The target is a bacterial TetR family transcriptional regulator.

Target sequence: MDEAAAQPDPAQDEEARPRTRIQRRNTQAILDAALEVFSAQGFRGATLDQIAEVAGLSKPNLLYYFASKEAIHVELLSGLMDTWLDPLREMDPEGEPEAEIMAYVRRKLQMARDYPRESRLFANEILQGAPRMRAAIEGELKDLVDEKAEVIRGWQAAGKIAPVHPYHLIFSIWALTQHYADFDMQVRAVLGPEGADPFPEAGRFLDTLFGRLLAP

Starting minibinder sequence: GPLTFKELLIAVLERLIEIMEEEREESDDDDEREEIERILRILRQALKDVRRDPEGDPKKFLRILKRVFRRVRLFISEDEKEAIERIIERHE

The two are predicted to dock like this:
């Protein structure tokens, strides 16, 4: 059967580099389905049956990959956090400071444009007090922000950018970019038909805002 | 003498980049190739960060290894997974 043939025995993977494109596709299909179901219904309202149906897998097949709804949710949120933090990790301490910060702003805005459901799912987790992601926020997220805050302080001390509070700068970048995903309905409703695509104008506004803020 | 954790992590990252480059060349799915390109960017940035860090905070390096492992685990063999898991356990 296609489903049985799509599920290679994990023990056989131990003898060779994995070539099990099927296992990768199934894991990704489950996470994509979970994104859809969690985004529409929240964690509490979602069921494994719904996720399996959207993924095109049986429930026993899904359980081969993930032991529970909680495991799926944590894996999805963890992957989303990694993806959202990658642009900040890529801020180069040895790059041109204003250009590095502006590149970060532009990348965050592009992510809001391209991945609005993902942004809203993560935002909803934070608004609930981060019941599943608290340890990651208090650990890896905090450590990364502390590290980049020190980079920003170094640039300021060298006179390369204006003396702004580095944590509130980072928070402002998050707030002003993610807004266009997290509050998409409000933005589009307020702008009306002429605001069908707010991102080019939002980008120009943020270029001006942060460009003036960071000027030494 | 034996490899430092920094030297070991550099070797692991270089090997993972090789594996992911091969997976990219063998992939016939545009979405998968795009995901592989994202993973390669992460690996290359991690390698750059580790090389630039002269002191090598073991906790920072362990976080890097855990993060990249999560991103690549479906693309590597079970033997490779076990090898990385042993490195993580040793430095935890």
């Amino acid at each position: 059967m296609d489903e049985a043939a799509a599920q290679p025995d994990p023990a056989q993977d131990e003898e060779a580099r994995p070539r099990t494109r099927i296992q990768r596709r199934n894991t990704q299909a489950i996470l994509d389905a979970a994104l859809e179901v969690f985004s529409a219904q929240g964690f509490r309202g979602a069921t494994l049956d719904q996720i399996a149906e959207v993924a095109g897998l049986s429930k026993p097949n899904l359980l081969y990959y993930f032991a529970s709804k909680e495991a799926i949710h944590v894996e999805l949120l963890s992957g989303l956090m990694d993806t959202w933090l990658d642009p900040l990790r890529e801020m180069d301490p040895e790059g041109e400071p204003e250009a590095e910060i502006m590149a970060y702003v532009r990348r965050k805005l592009q992510m809001a444009r391209d991945y609005p459901r993902e942004s809203r799912l993560f935002a909803n987790e934070i608004l609930q007090g981060a019941p599943r992601m608290r340890a990651a926020i208090e650990g890896e997220l905090k450590d990364l922000v502390d590290e980049k805050a020190e980079v920003i302080r170094g640039w300021q001390a060298a006179g390369k950018i204006a003396p702004v509070h580095p944590y509130h700068l980072i928070f402002s970048i998050w707030a002003l970019t993610q807004h266009y995903a997290d509050f998409d309905m409000q933005v589009r409703a307020v702008l009306g038909p002429e605001g069908a695509d707010p991102f080019p104008e939002a980008g120009r506004f943020l270029d001006t805002l942060f460009g003036r803020l960071l000027a030494p | 003498g034996p490899l430092t954790f920094k030297e070991l992590l550099i070797a692991v990252l270089e090997r993972l980049i090789e594996i992911m480059e091969e997976e990219r060349e063998e992939s016939d799915d545009d979405d998968e190739r795009e995901e592989i390109e994202r993973i390669l960017r992460i690996l290359r940035q991690a390698l750059k960060d580790v090389r630039r860090d002269p002191e090598g905070d073991p906790k920072k390096f362990l976080r890097i290894l855990k993060r990249v492992f999560r991103r690549v685990r479906l693309f590597i063999s079970e033997d490779e997974k076990e090898a990385i898991e042993r490195i993580i356990e040793r430095h935890e």

All structures and effects on binding described here come from computation, and none has been measured experimentally.

What S77N/E78H is predicted to do to binding is leave it essentially as it is. Binder S77 lies in the loop between helices 3 and 4 and only grazes target R17, while E78, in helix 4, has no stable partner. Neither N77 nor H78 makes a lasting contact, although the binder shifts on the target. The two side chains appear to have had little to lose, and the starting sequence remains the working design.

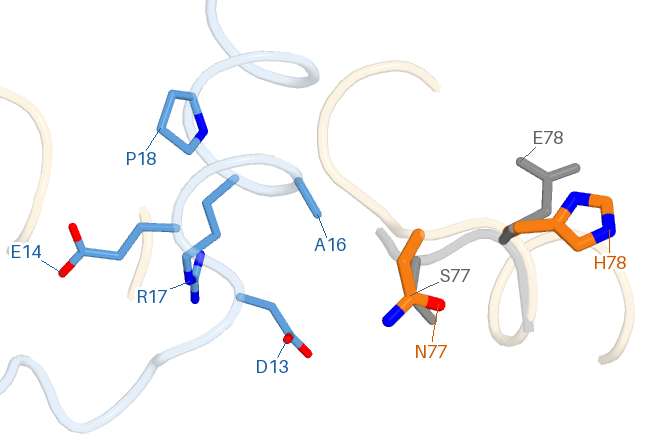
S77N/E78H near target D13, E14, A16, R17 and P18, with old side chains in gray, new ones in orange and target residues in blue. The close-ups each come from a single predicted structure, whose polar contacts are dashed; the text follows the consensus of the predictions, so the two can differ.

Consider S77Y. Relative to the working design, the predicted affinity for the target is lowered. With tyrosine replacing the serine that brushes target R17, the binder can no longer be placed with confidence, so no new contacts can be assigned. Since the smaller asparagine is tolerated here alongside E78H, the loop may lack room for an aromatic ring, but this is only an inference. S77 is retained.

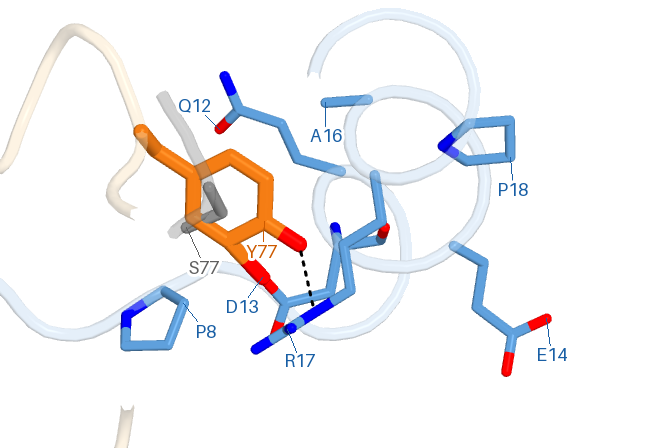
S77Y beside target P8, Q12, D13, E14, A16, R17 and P18.

The expected effect of Q45F on affinity is strongly beneficial. In binder helix 2, Q45 has no persistent contact, whereas F45 rests against target E90. The binder also changes position: its R41 gains a salt bridge to the same glutamate, and its I42 packs there too. There are apparent costs, as binder R63 loses its salt bridge to target D143 and binder D49 approaches the like-charged target E147.

Although glutamate is charged at its tip, its methylene groups offer a nonpolar surface that a phenyl ring can cover. The gain probably reflects both this packing and the new seating of helix 2 around target E90. Q45F enters the working design.

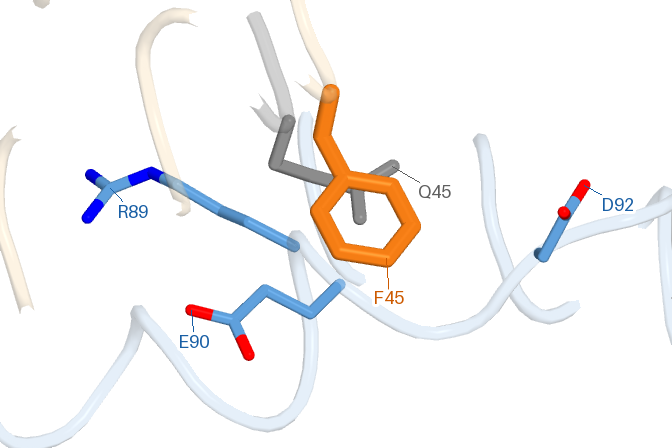
Q45F with target R89, E90 and D92.

The binder bearing F75Y/D79A is predicted to hold the target about as well as the working design. At the end of binder helix 3, F75 packs against target R24 and forms a backbone hydrogen bond to target R17. Y75 preserves both, as might be expected when the ring is kept and only a hydroxyl is added. In helix 4, D79 lies against target P8, a contact that A79 gives up with no evident net cost. Neither mutation is adopted.

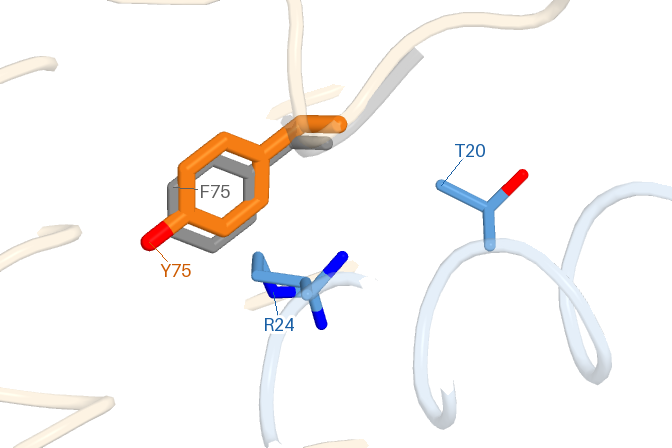
F75Y with target T20 and R24.

When R67Y is modeled, the complex with the target is stabilized. R67, in binder helix 3, packs against target R89, bringing two positive charges together. Y67 keeps the packing without the charge, and an aromatic ring is a good partner for the flat guanidinium group of arginine. Relief of repulsion is the likely source of the gain, which comes despite the loss of a salt bridge between binder E26 and target R21. R67Y is carried forward.

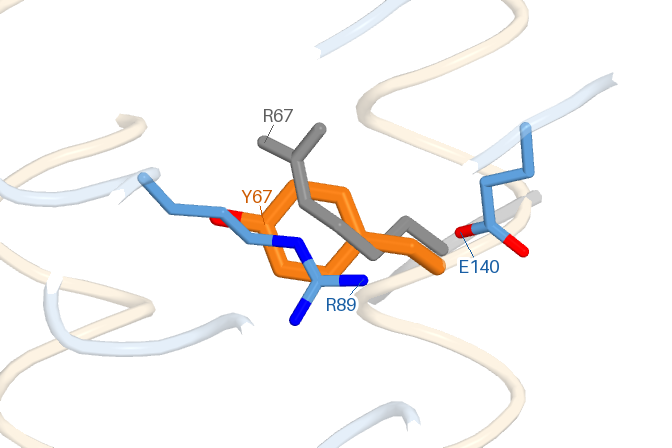
R67Y with target R89 and E140.

Against the target, the E32K variant is predicted to perform far worse than the working design. E32, in binder helix 2, forms salt bridges with target R24 and R25. The lysine variant yields no reliable binding geometry, so its contacts are unknown. Charge reversal would plausibly replace two attractions with repulsion from an arginine-rich stretch of the target. The glutamate stays.

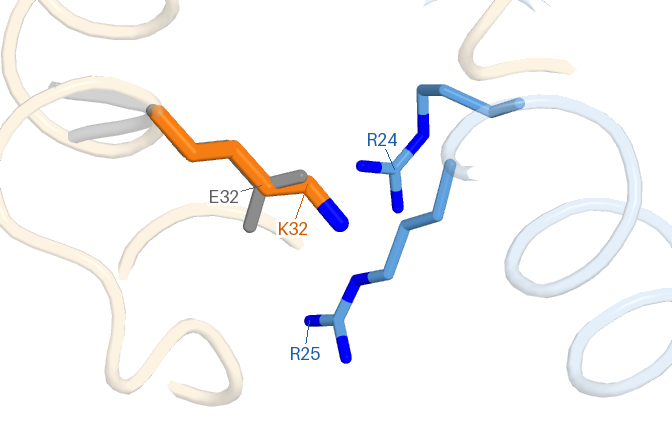
E32K, with the variant superimposed on the earlier design's pose, beside target R24 and R25.

What I42P/E85L does to predicted binding is strengthen it. In binder helix 2, I42 packs against target D86, R89 and E90, and P42 retains only the D86 contact. Position 85, in helix 4, has no regular partner as either glutamate or leucine. Elsewhere, binder E22 and E26 gain salt bridges to target R17 and R21, respectively, and binder K60 packs against target E147. Binder R71 moves clear of the like-charged target R89, while binder E80 loses its salt bridge to target R17.

The contacts at the mutated sites do not explain the improvement. Proline usually strains or bends a helix and might adjust how this one meets the target, but neither mutation is tested alone, so neither can be credited. Both join the working design.

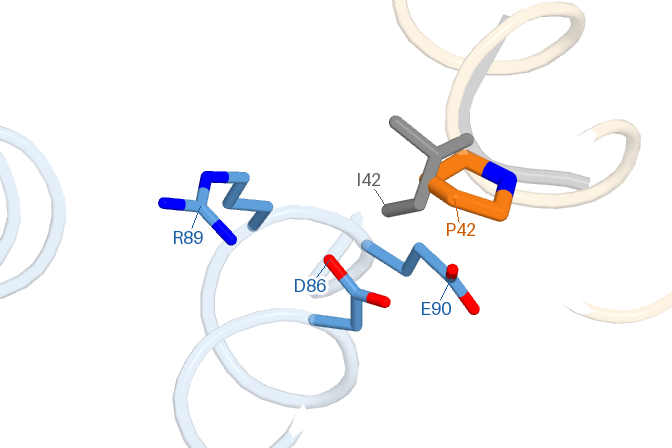
I42P with target D86, R89 and E90.

Consider L74D, which lowers the computed affinity relative to the working design. L74, late in binder helix 3, packs against target R24 and T27, whereas D74 reaches only R24 and forms no salt bridge with it. Binder D29 and E32 gain salt bridges to target R25 and R21, respectively, while binder E22 parts from target R17 and binder R41 from target R107. This site seems to call for nonpolar bulk despite the nearby positive charge, since a short carboxylate covers less surface and is costly to remove from water. L74 is kept.

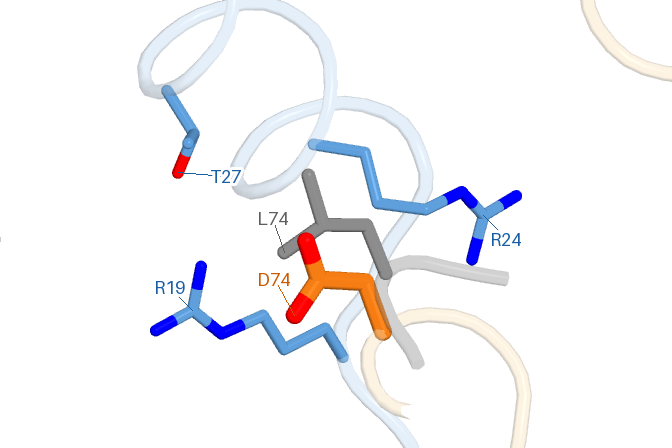
L74D with target R19, R24 and T27.

For E35R/D79A, little or no effect on affinity is expected. E35, in binder helix 2, has no stable contact, but R35 packs against target Q28 and forms a salt bridge with target D32. In helix 4, D79 now has no lasting partner, and A79 just skims target Q12. Meanwhile, binder R71 comes close to target R89 again, and the salt bridge from binder E22 to target R17 is lost. These gains and losses may cancel, and the working design is unchanged.

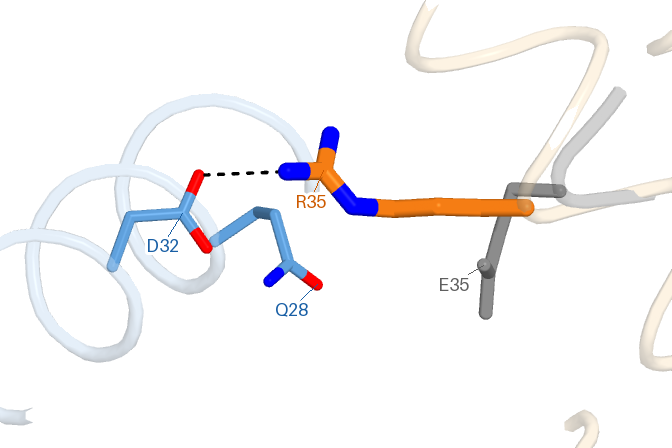
E35R with target Q28 and D32.

The binder bearing R73K is predicted to stick to the target about as well as the working design. R73, in binder helix 3, forms a salt bridge with target E75, and K73 does the same. Either long, positively charged side chain appears able to serve this glutamate. With no advantage to the exchange, arginine remains.

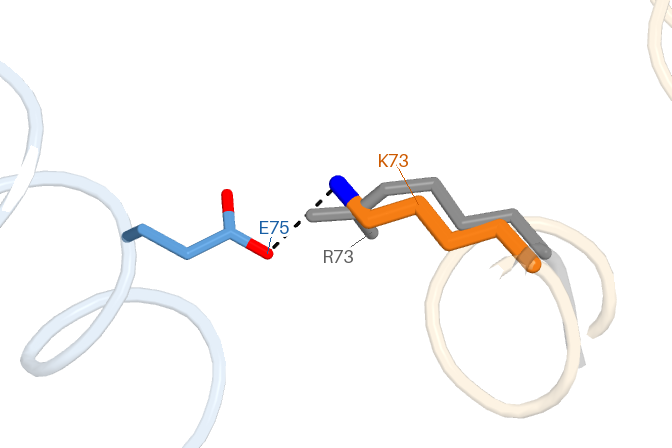
R73K with target E75.

When R73T is modeled, the complex is destabilized. Threonine is short and uncharged, and it makes no sustained contact in place of the salt bridge from binder R73 to target E75. Binder R71 also drifts toward the like-charged target R89. Together with the tolerance for lysine, this suggests that position 73 needs a positive charge with enough reach to meet the glutamate. R73T is discarded.

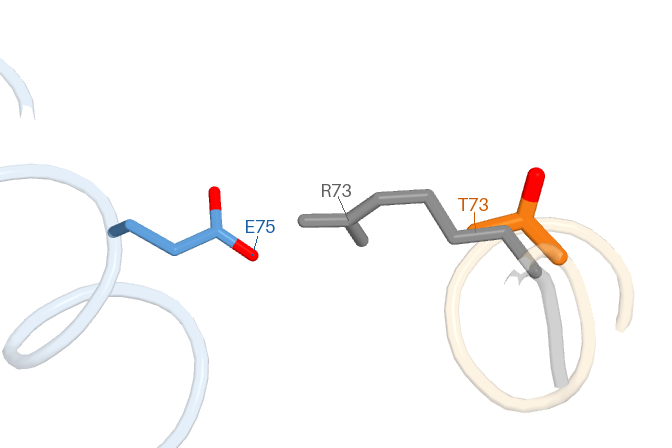
R73T with target E75.

Against the target, the R38A variant is expected to perform on par with the working design. R38, in binder helix 2, makes only glancing contact with target D86 and Y115, and A38 still grazes D86. In this arrangement the long side chain seems to contribute little, but removing it brings no benefit either. R38 stays in place.

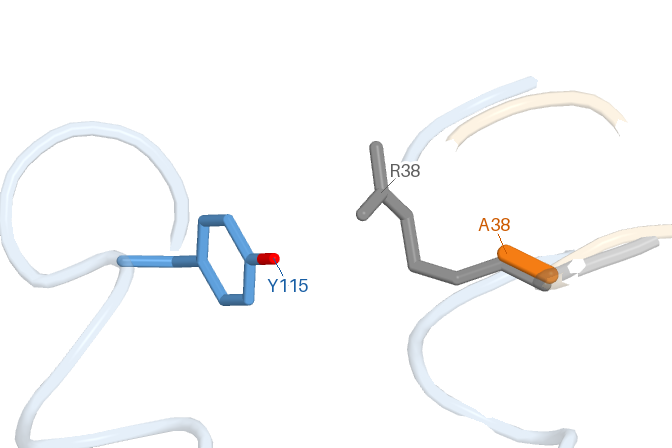
R38A with target Y115.

What R90K does to modeled binding is leave it much as it is. Position 90 lies near the end of binder helix 4, and neither arginine nor lysine engages the target consistently, so this conservative exchange has little to act on. The salt bridge between binder E22 and target R17 disappears without a clear penalty, suggesting that it is dispensable. The mutation is not retained.

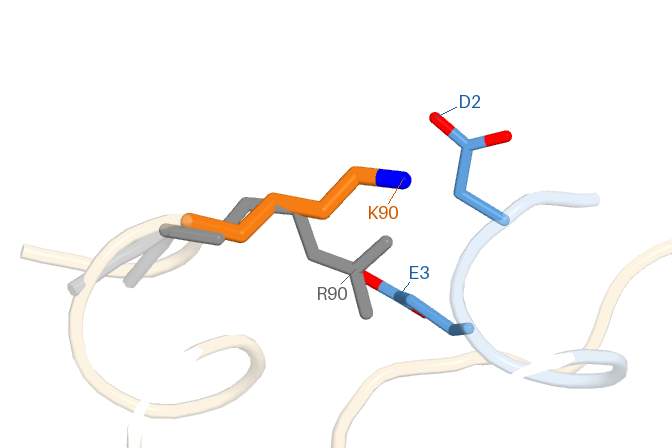
R90K with target D2 and E3.

Consider L16A/E35R. Relative to the working design, the predicted affinity is raised. Position 16, in binder helix 1, has no stable target contact as leucine or alanine. R35 packs against target Q28, where E35 had no partner, but this time forms no salt bridge with target D32. Binder R38 gains a hydrogen bond to target Y115, and binder E32 loses its salt bridge to target R24.

Because E35R makes no clear difference when paired with D79A, the arginine alone cannot be assumed to explain the gain. The smaller residue at position 16 might let the binder's helices settle differently, but L16A is not isolated either. The two are carried forward together.

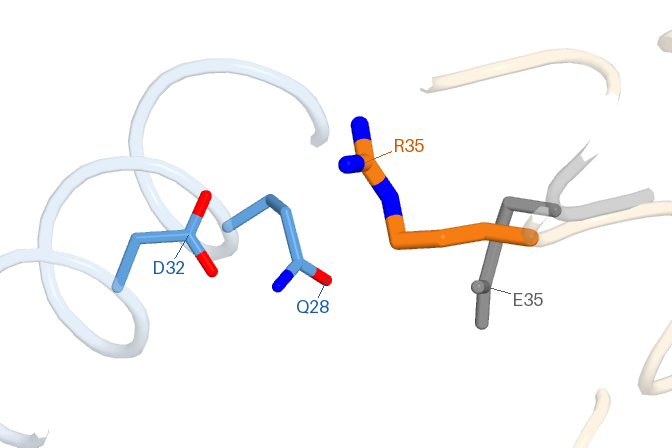
E35R, from the L16A/E35R variant, with target Q28 and D32.

The predicted effect of R70Y on affinity is detrimental. R70, in binder helix 3, forms salt bridges with target D82 and E140 while lying near target R89. Y70 packs against target S78 and D82 and hydrogen bonds to the backbone of target G79, but these contacts apparently cannot replace two ion pairs. The same exchange helps at binder position 67, where the arginine faces R89 with no salt bridge to offset the repulsion. R70 is retained.

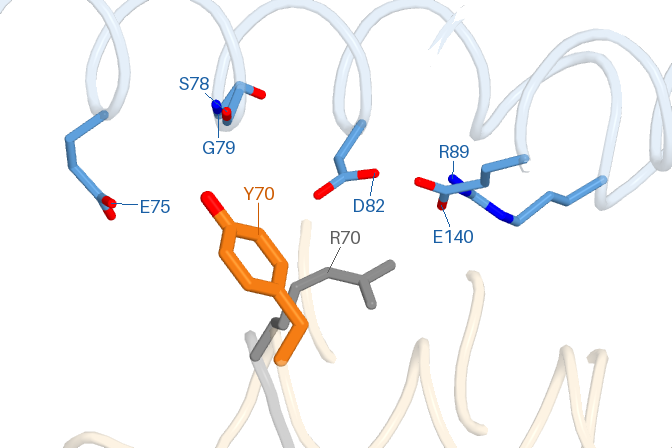
R70Y with target E75, S78, G79, D82, R89 and E140.

The best design overall carries L16A/E35R/I42P/Q45F/R67Y/E85L. It is predicted to bind far better than the starting sequence, and its interface is modeled with confidence.

Final sequence: GPLTFKELLIAVLERAIEIMEEEREESDDDDERERIERILRPLRFALKDVRRDPEGDPKKFLRILKYVFRRVRLFISEDEKEAILRIIERHE

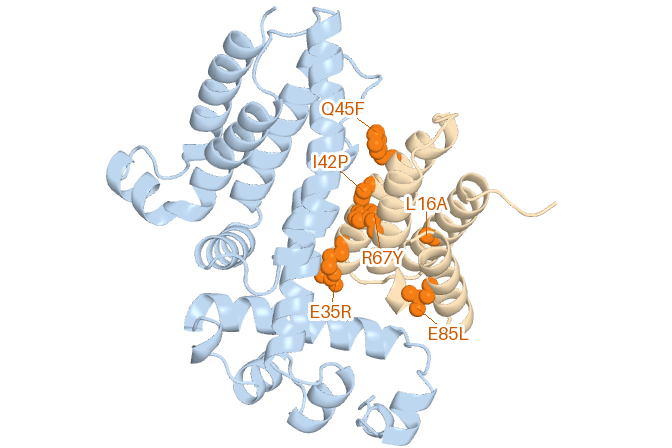
The complete final complex, with the target in pale blue, the binder in pale orange and side chains that differ from the start as orange spheres.

The predictions favor a binder that meets this target mainly through helices 2 and 3, with aromatic side chains at two central positions. In the final model, binder F45 covers target R89, E90 and D92, while binder Y67 packs against target D82 and R89 and hydrogen bonds to D86. Nonpolar bulk is preferred at binder position 74, against target R24 and T27, and either phenylalanine or tyrosine appears to suit position 75.

Around this packing, the predictions favor complementary charge. Target R21, R24 and R25 are met by binder E23, E26, D28 and E32, of which only E32 is tested directly. The acidic surfaces call for long basic side chains, with binder R70 serving target D82 and E140, and arginine or lysine at position 73 serving target E75. Further salt bridges, not probed by mutation, link binder R41 to target E90, R71 to D86, K48 and R52 to D92, R52 to E94, and K60 and R63 to E147. Binder A16, R35, P42 and L85 are supported only in the pairs in which they were introduced.

The models disfavor a positive charge at binder position 32, an unpaired arginine at 67, aspartate at 74, tyrosine at loop position 77, and trading the salt bridges at 70 or 73 for neutral side chains.